# Reshaping a helical minibinder against a KTSC domain

The target was a KTSC domain-containing protein from Gracilibacillus: MMKTTTFNRQLWELNSFDSISYDKEKKLLCIYFFNGITLEFHSISEEIIFQFILETNKEGFIEERLKTTFPFHEVTCPSSVHLNM

The starting binder was a 94-residue helical miniprotein: NREFERARQAFKEVAQFFEDNALDRSGLKVLRRAYRATRRSLIRAYREAARAAERDESAREEARRVRRIIKEFTFESRAIIKRLEEKVRERERQ

Predicted starting complex, target first:
């Protein structure tokens, strides 16, 4: 089960997201944006996660490092399970 | 200033993240590297502040503040790493 980590928005001066999840076995990083979009990055090692968490400009890291280096795709907010069984 | 407090808090956030999501021997290795790199950066910043305090007495308060931050960071981070090392050892025994 993926656990969501939330960063201190004020400390990191975050404007577009504050939450991520990481699955070590799948090397999958999910970044949950306030506009409802989720980016799913693949091939993300623990070292990259460490660099991301320590990065002062996290939004810049996403645009300049993650999107340019690793495969990713966009997912909209998951549907409520109440809608279709 | 704010940068040093960010470094202290960032290490706590990294440690909590690895405890919750990825804690094993490889995660501890990454965490120890983060500790050493962060500590080196803080010490370089302290040396710069100490040199400024030699030239300008008004900079002495900043040098003392950075020194205190390094002391607190070192104590807290070593305690965190020790606790997480024990958790990994316990997990491996099971």
């Amino acid at each position: 089960m993926m656990k969501t980590t939330t960063f201190n928005r004020q400390l990191w001066e975050l404007n577009s997201f504050d939450s991520i999840s990481y699955d070590k076995e799948k090397k999958l990083l999910c970044i949950y944006f306030f506009n409802g979009i989720t980016l799913e990055f693949h091939s993300i090692s623990e070292e990259i996660i460490f660099q991301f968490i320590l990065e002062t400009n996290k939004e810049g890291f996403i645009e300049e490092r993650l999107k340019t280096t690793f495969p990713f795709h966009e997912v909209t907010c998951p549907s409520s399970v109440h809608l279709n069984m | 200033n704010r940068e040093f407090e960010r470094a202290r808090q960032a290490f706590k956030e990294v440690a909590q993240f690895f405890e919750d999501n990825a804690l094993d021997r490889s995660g501890l290795k990454v965490l120890r590297r983060a500790y050493r790199a962060t500590r080196r950066s803080l010490i370089r910043a302290y040396r710069e502040a100490a040199r400024a305090a030699e030239r300008d007495e008004s900079a002495r308060e900043e040098a003392r503040r950075v020194r205190r931050i390094i002391k607190e960071f070192t104590f807290e981070s070593r305690a965190i790493i020790k606790r997480l090392e024990e958790k990994v050892r316990e997990r491996e025994r099971q």

The target's site combined a hydrophobic patch (Y22, I49, F50, I53, L54) with neighbouring L11 and W12 and a charged rim. From the binder's first helix, V14 and F17 met the patch while R6 lay against target L11. From the second, V30 touched target F50 and R33 paired with target E47.

Nothing was tested at the bench: all structures and outcomes were computed. Each step mutated the best design so far, and only changes that ranked better were kept.

## 1. D20N/V30I

D20N/V30I ranked about the same as the start. Binder N20 stayed against target K3 but gave up the salt bridge, while the larger I30 reached target E46 as well as F50. The loss and gain may have cancelled, or both may have mattered little.

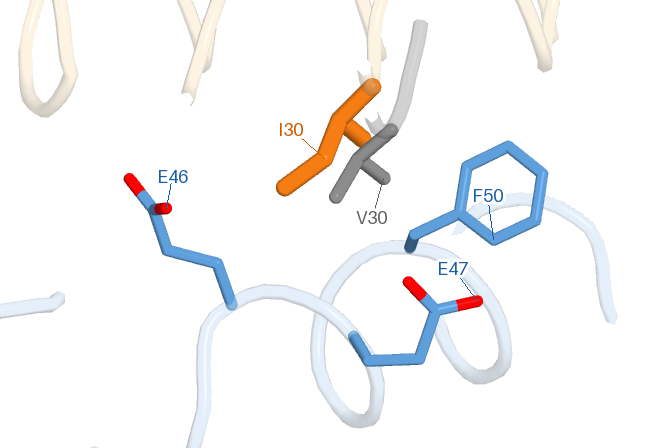
V30I near target E46, E47 and F50, with the old side chain gray, the new one orange and target residues blue. Here and below, any dashes link polar atoms that lie close in one sampled model; a bond that most other predictions lack is treated as absent in the text.

## 2. V14L/S41R

V14L/S41R was expected to help and was kept. Leucine met the same target residues as valine (F50, I53, L54), perhaps more snugly, and binder Q9 and E13 gained contacts around target F7 and N8. Binder position 41 had no steady contact either way, though its contribution was not isolated.

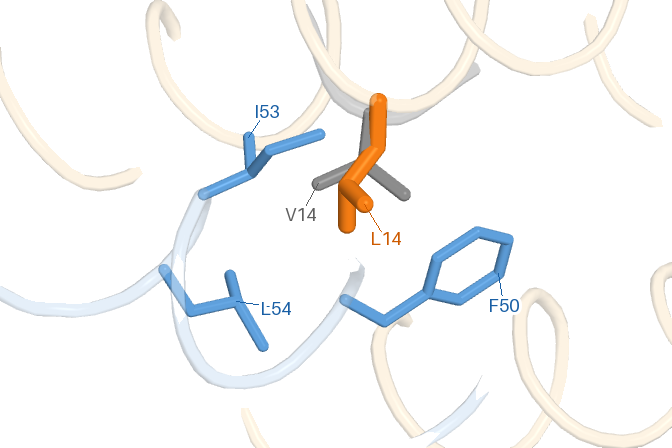
V14L beside target F50, I53 and L54.

## 3. E5F/R6W/F17L/L31F

E5F/R6W/F17L/L31F ranked far worse, leaving no reliable model of the complex. Tryptophan could not reproduce binder R6's salt bridge to target E13, and F17L took an aromatic ring out of the hydrophobic patch. Either could have contributed, as could the new phenylalanines.

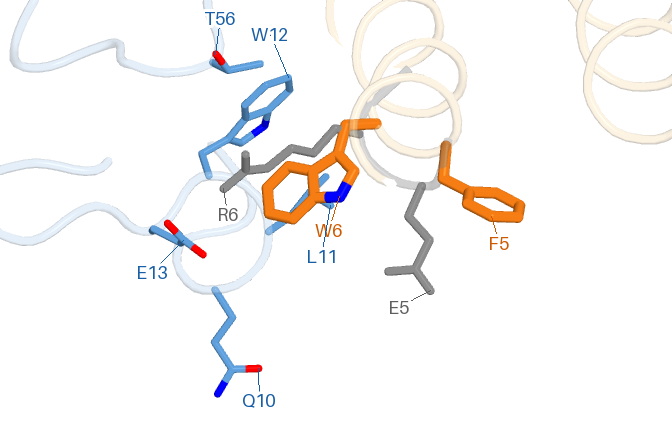
R6W and E5F with target Q10, L11, W12, E13 and T56.

## 4. E5N/Q9S/L14W/F17M

With E5N/Q9S/L14W/F17M, the design ranked far worse and could not be placed confidently. Binder L14 and F17 had shared target F50 and I53, so a bulky indole beside a flexible methionine may have spoiled that fit. Serine also lacked Q9's reach toward target N8 and L11.

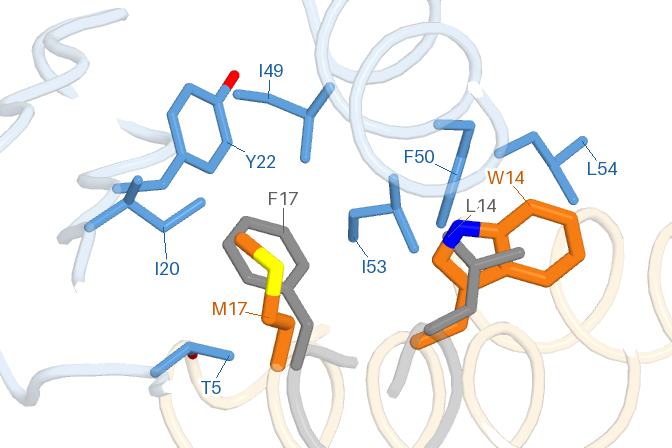
F17M and L14W facing target Y22, I49, F50, I53 and L54.

## 5. E5Q/L14F

E5Q/L14F was expected to hurt. Binder position 5 only grazed target L11, before and after. F14 kept target F50 and I53 but lost L54, and binder F17 came away from F50, suggesting that the rigid ring fitted less well than leucine.

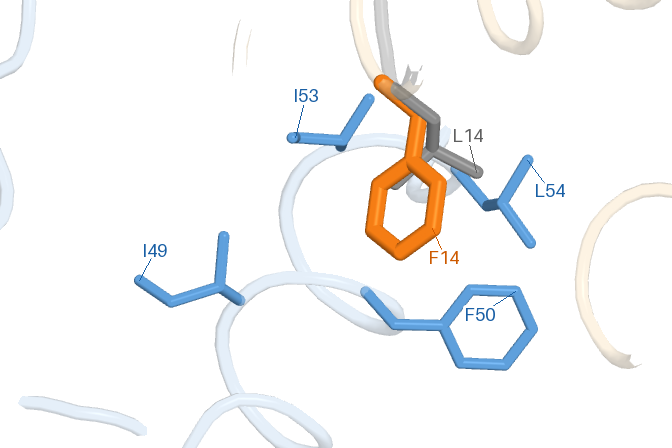
L14F among target I49, F50, I53 and L54.

## 6. F17Q/D24L

F17Q/D24L ranked worse. The binder shifted, and Q17 hydrogen-bonded to target T5 and the K3 backbone in place of phenylalanine's hydrophobic packing. Binder L24 lost the salt bridge to target K24. The new polar contacts apparently did not repay these losses.

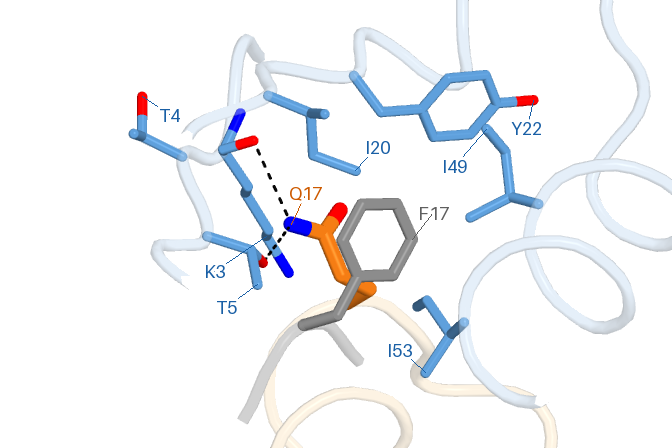
F17Q with target K3, T5, Y22, I49 and I53.

## 7. E5K/R6S/Q9K/D20E

E5K/R6S/Q9K/D20E was expected to hurt badly, and no convincing bound arrangement emerged. Binder R6 and Q9 had both rested on target L11. Serine was probably too short to cover that surface, though the other mutations could share the blame.

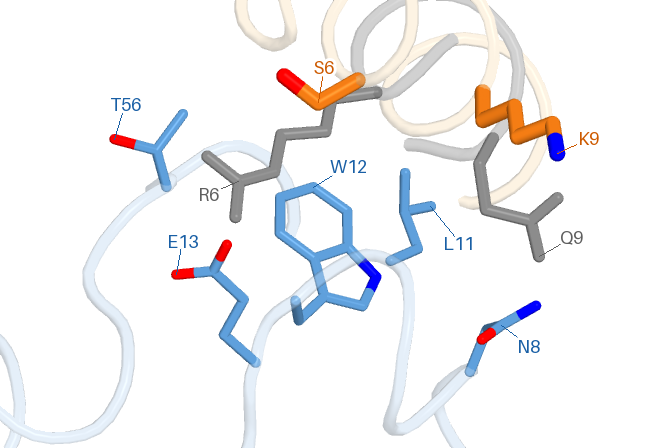
R6S and Q9K near target N8, L11, W12, E13 and T56.

## 8. F17K/A22S

F17K/A22S ranked far worse, with the binder's placement uncertain. Binder A22 had made no steady contact, so the likelier cause was lysine's charge where F17 had nestled among target Y22, I49, F50 and I53.

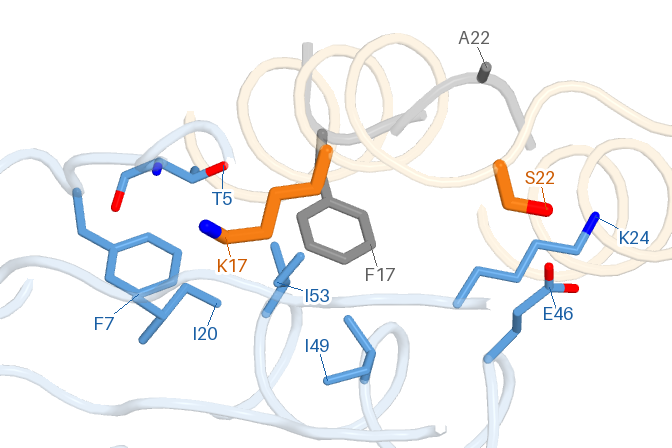
F17K and A22S laid onto the earlier design's pose, with target I20, K24, E46, I49 and I53.

## 9. R6N/L14F/D24N

The ranking was also far worse for R6N/L14F/D24N, which gave no trustworthy complex. The asparagines removed the charges that had paired with target E13 and K24, possibly compounding a poor fit of binder F14.

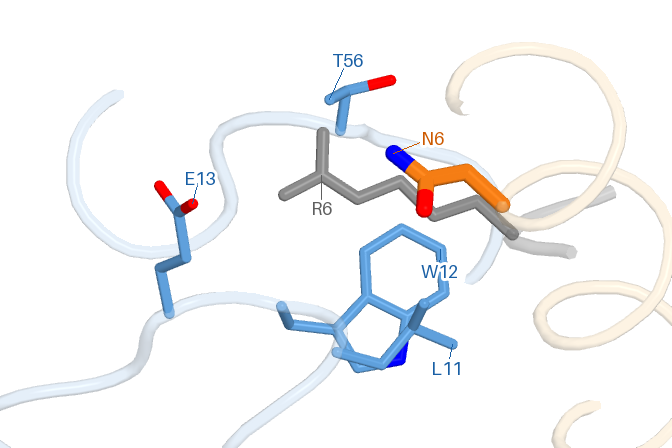
R6N beside target L11, W12, E13 and T56.

## 10. R6F/L14F/V30L/R33Q

R6F/L14F/V30L/R33Q ranked worse. Binder F6 still covered target L11, W12 and T56, but lost the L11 backbone hydrogen bond and the E13 salt bridge. Meanwhile F14 lost target L54, L30 traded target F50 for E46, and Q33 no longer paired with target E47. No single loss could be held responsible.

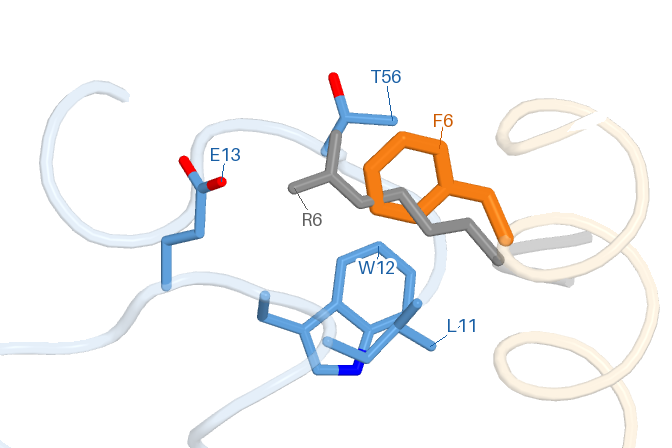
R6F against target L11, W12, E13 and T56.

## 11. K12R/D20N/A37V

K12R/D20N/A37V ranked better and became the best design so far. The contacts did not explain why. Binder positions 12 and 37 had no steady partner, and N20 lay against target K3 as D20 had. Binder S26 gained a hydrogen bond to target K24, but some packing disappeared elsewhere.

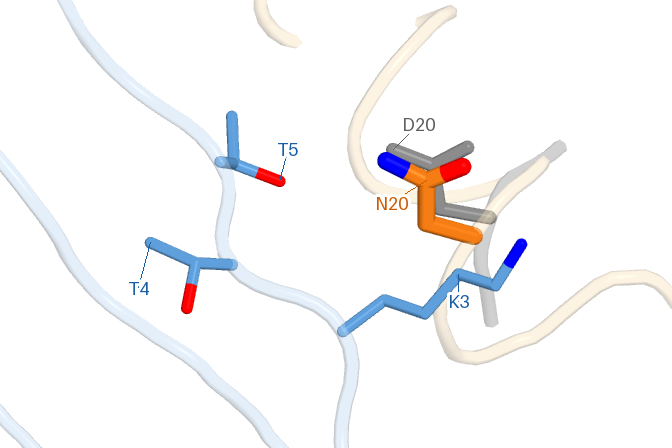
D20N next to target K3, T4 and T5.

## 12. R6Q/V30I/A34G/R67K

R6Q/V30I/A34G/R67K was expected to help and was carried forward. Binder Q6 dropped the salt bridge to target E13 yet still hydrogen-bonded to the L11 backbone and lay against L11 and W12, so reach and hydrogen bonding may have mattered more than charge. Binder R2 now bonded to that backbone too.

Binder I30 added target E46, G34 largely withdrew from target F50, and K67 had no steady contact. Credit belonged to the set.

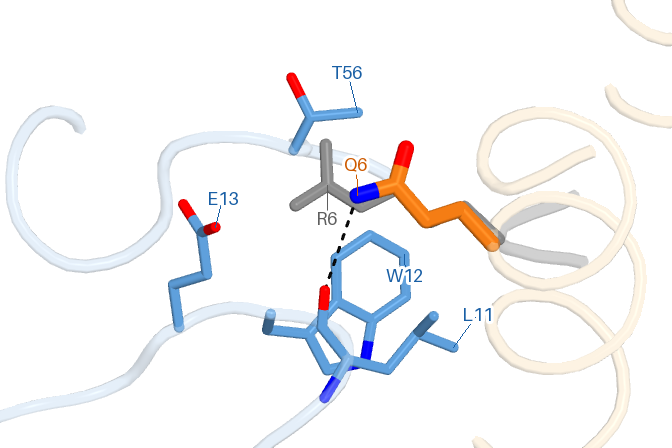
R6Q with target L11, W12, E13 and T56.

## 13. E3R/L84F

E3R/L84F ranked better and was retained. Neither position engaged the target steadily, before or after. Binder F18 gained packing against target I49, and N20 a hydrogen bond to target T5. An indirect adjustment of the helices was possible, but the cause remained unclear.

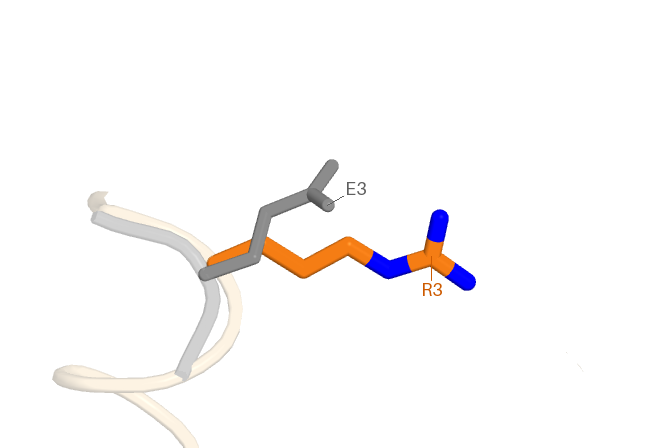
E3R, with no target residue close enough to draw.

## 14. S58Q/E61R/F75V

S58Q/E61R/F75V was expected to hurt. These positions lay in the binder's third helix, without steady target contacts, so the interface offered no explanation. Shrinking F75 might have loosened the binder's own packing.

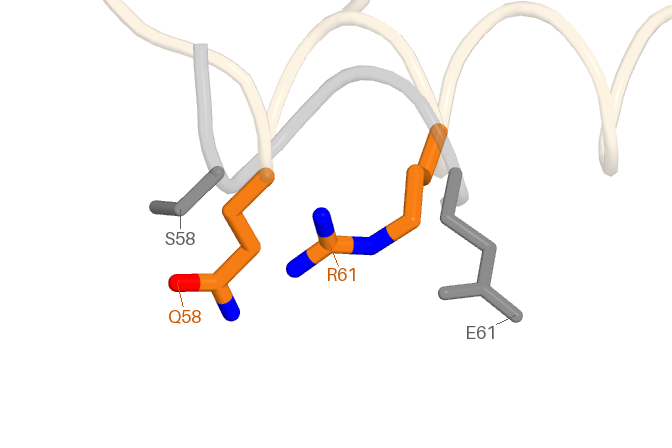
S58Q and E61R, with no target residue within drawing range.

## 15. Q9S/A22Y

Q9S/A22Y ranked far worse. The binder's new loop tyrosine reached target Y22, D23 and K24, hydrogen-bonding to the K24 backbone. However, binder F18, N20 and N21 lost contacts, and S9 left target N8 and only brushed L11 and W12. The new foothold may have come at the first helix's expense.

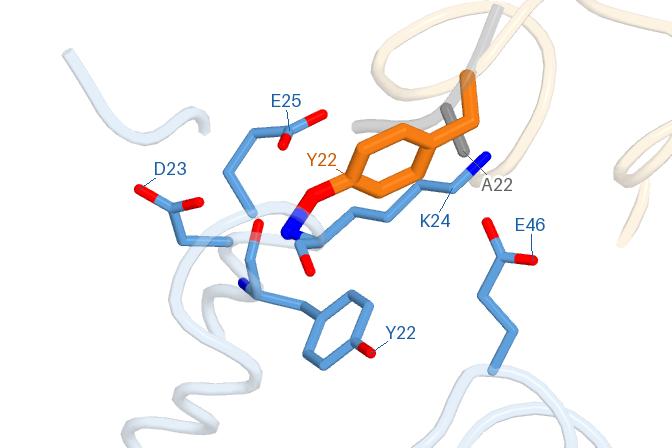
A22Y near target Y22, D23, K24, E25 and E46.

## 16. E5F/F17L/D24N/R33E

E5F/F17L/D24N/R33E was expected to hurt greatly. Binder L17 missed target Y22 and I53, and F5 scarcely met target L11. The salt bridges to target K24 and E47 both vanished, with R33E turning E47's partner into a like charge. Packing and electrostatics probably both suffered.

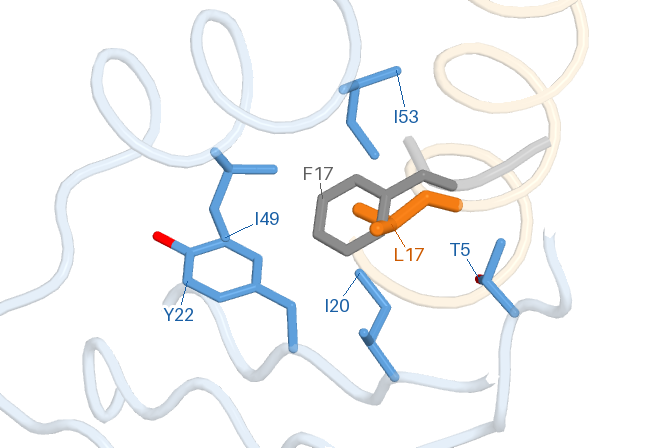
F17L among target T5, I20, Y22, I49 and I53.

## 17. E5V/F17Y/R33W

After E5V/F17Y/R33W, the design ranked far worse and had no dependable placement. Tyrosine's hydroxyl may have been hard to accommodate in the largely nonpolar pocket that held binder F17, but R33W also removed the charge paired with target E47.

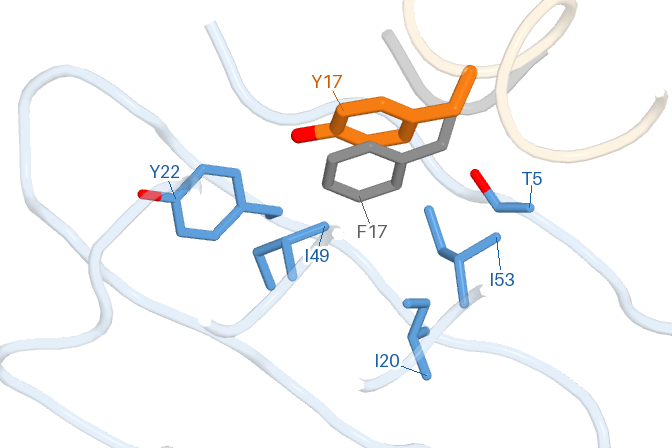
F17Y with target T5, I20, Y22, I49 and I53.

## 18. A10L/L14W/F17Y

A10L/L14W/F17Y ranked far worse. The binder shifted: W14 took over much of F17's pocket, Y17 was left against target K3, and L10 traded target L54 for F7. Binder R2 lost its bonds to the target's Q10 and L11 backbone. The added bulk seemed to push the helix out of register.

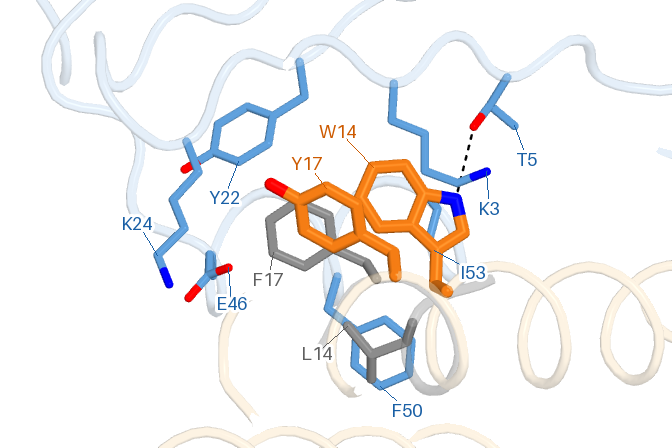
F17Y and L14W with target K3, T5, Y22, F50 and I53, the old binder laid onto the new pose.

## What the predictions favored

The best design overall came from step 13: NRRFEQARQAFRELAQFFENNALDRSGLKILRRGYRVTRRRLIRAYREAARAAERDESAREEARRVKRIIKEFTFESRAIIKRFEEKVRERERQ

It carried E3R/R6Q/K12R/V14L/D20N/V30I/A34G/A37V/S41R/R67K/L84F, ranked far better than the start and had a confidently predicted interface.

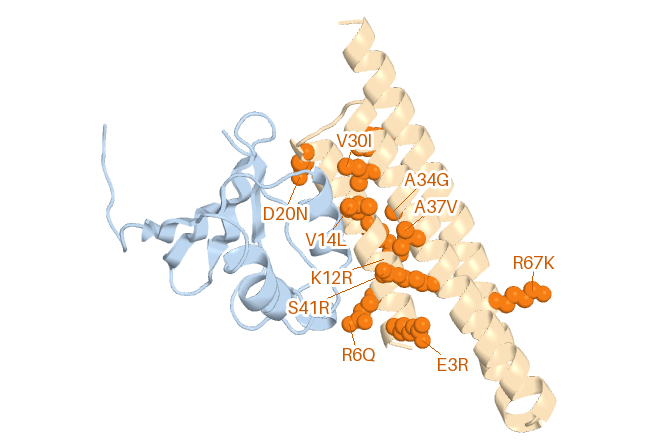
The final complex, with the target pale blue, the binder pale orange and side chains that differ from the start as orange spheres.

The predictions favored a closely fitted hydrophobic face on the binder's first helix: small A10 against target W12 and L54, aliphatic L14 on target F50 and I53, and aromatic F17 among target T5, I20, Y22, I49 and I53.

Around this core, they favored polar side chains with enough reach. Binder R2 and Q6 bonded to the target's L11 backbone, Q9 lay along target N8 and L11, binder E13 bonded to target N8 and W12, and N20 to target T5. Binder I30 covered target E46 and F50, flanked by hydrogen-bonding S26 and by complementary charges: D24 for target K24 and R33 for target E47.

The changes to avoid were replacing binder F17, putting an aromatic ring at 14, shortening Q9, and removing the charges at 24 or 33. Every variant with one of these ranked worse, although each also carried other mutations.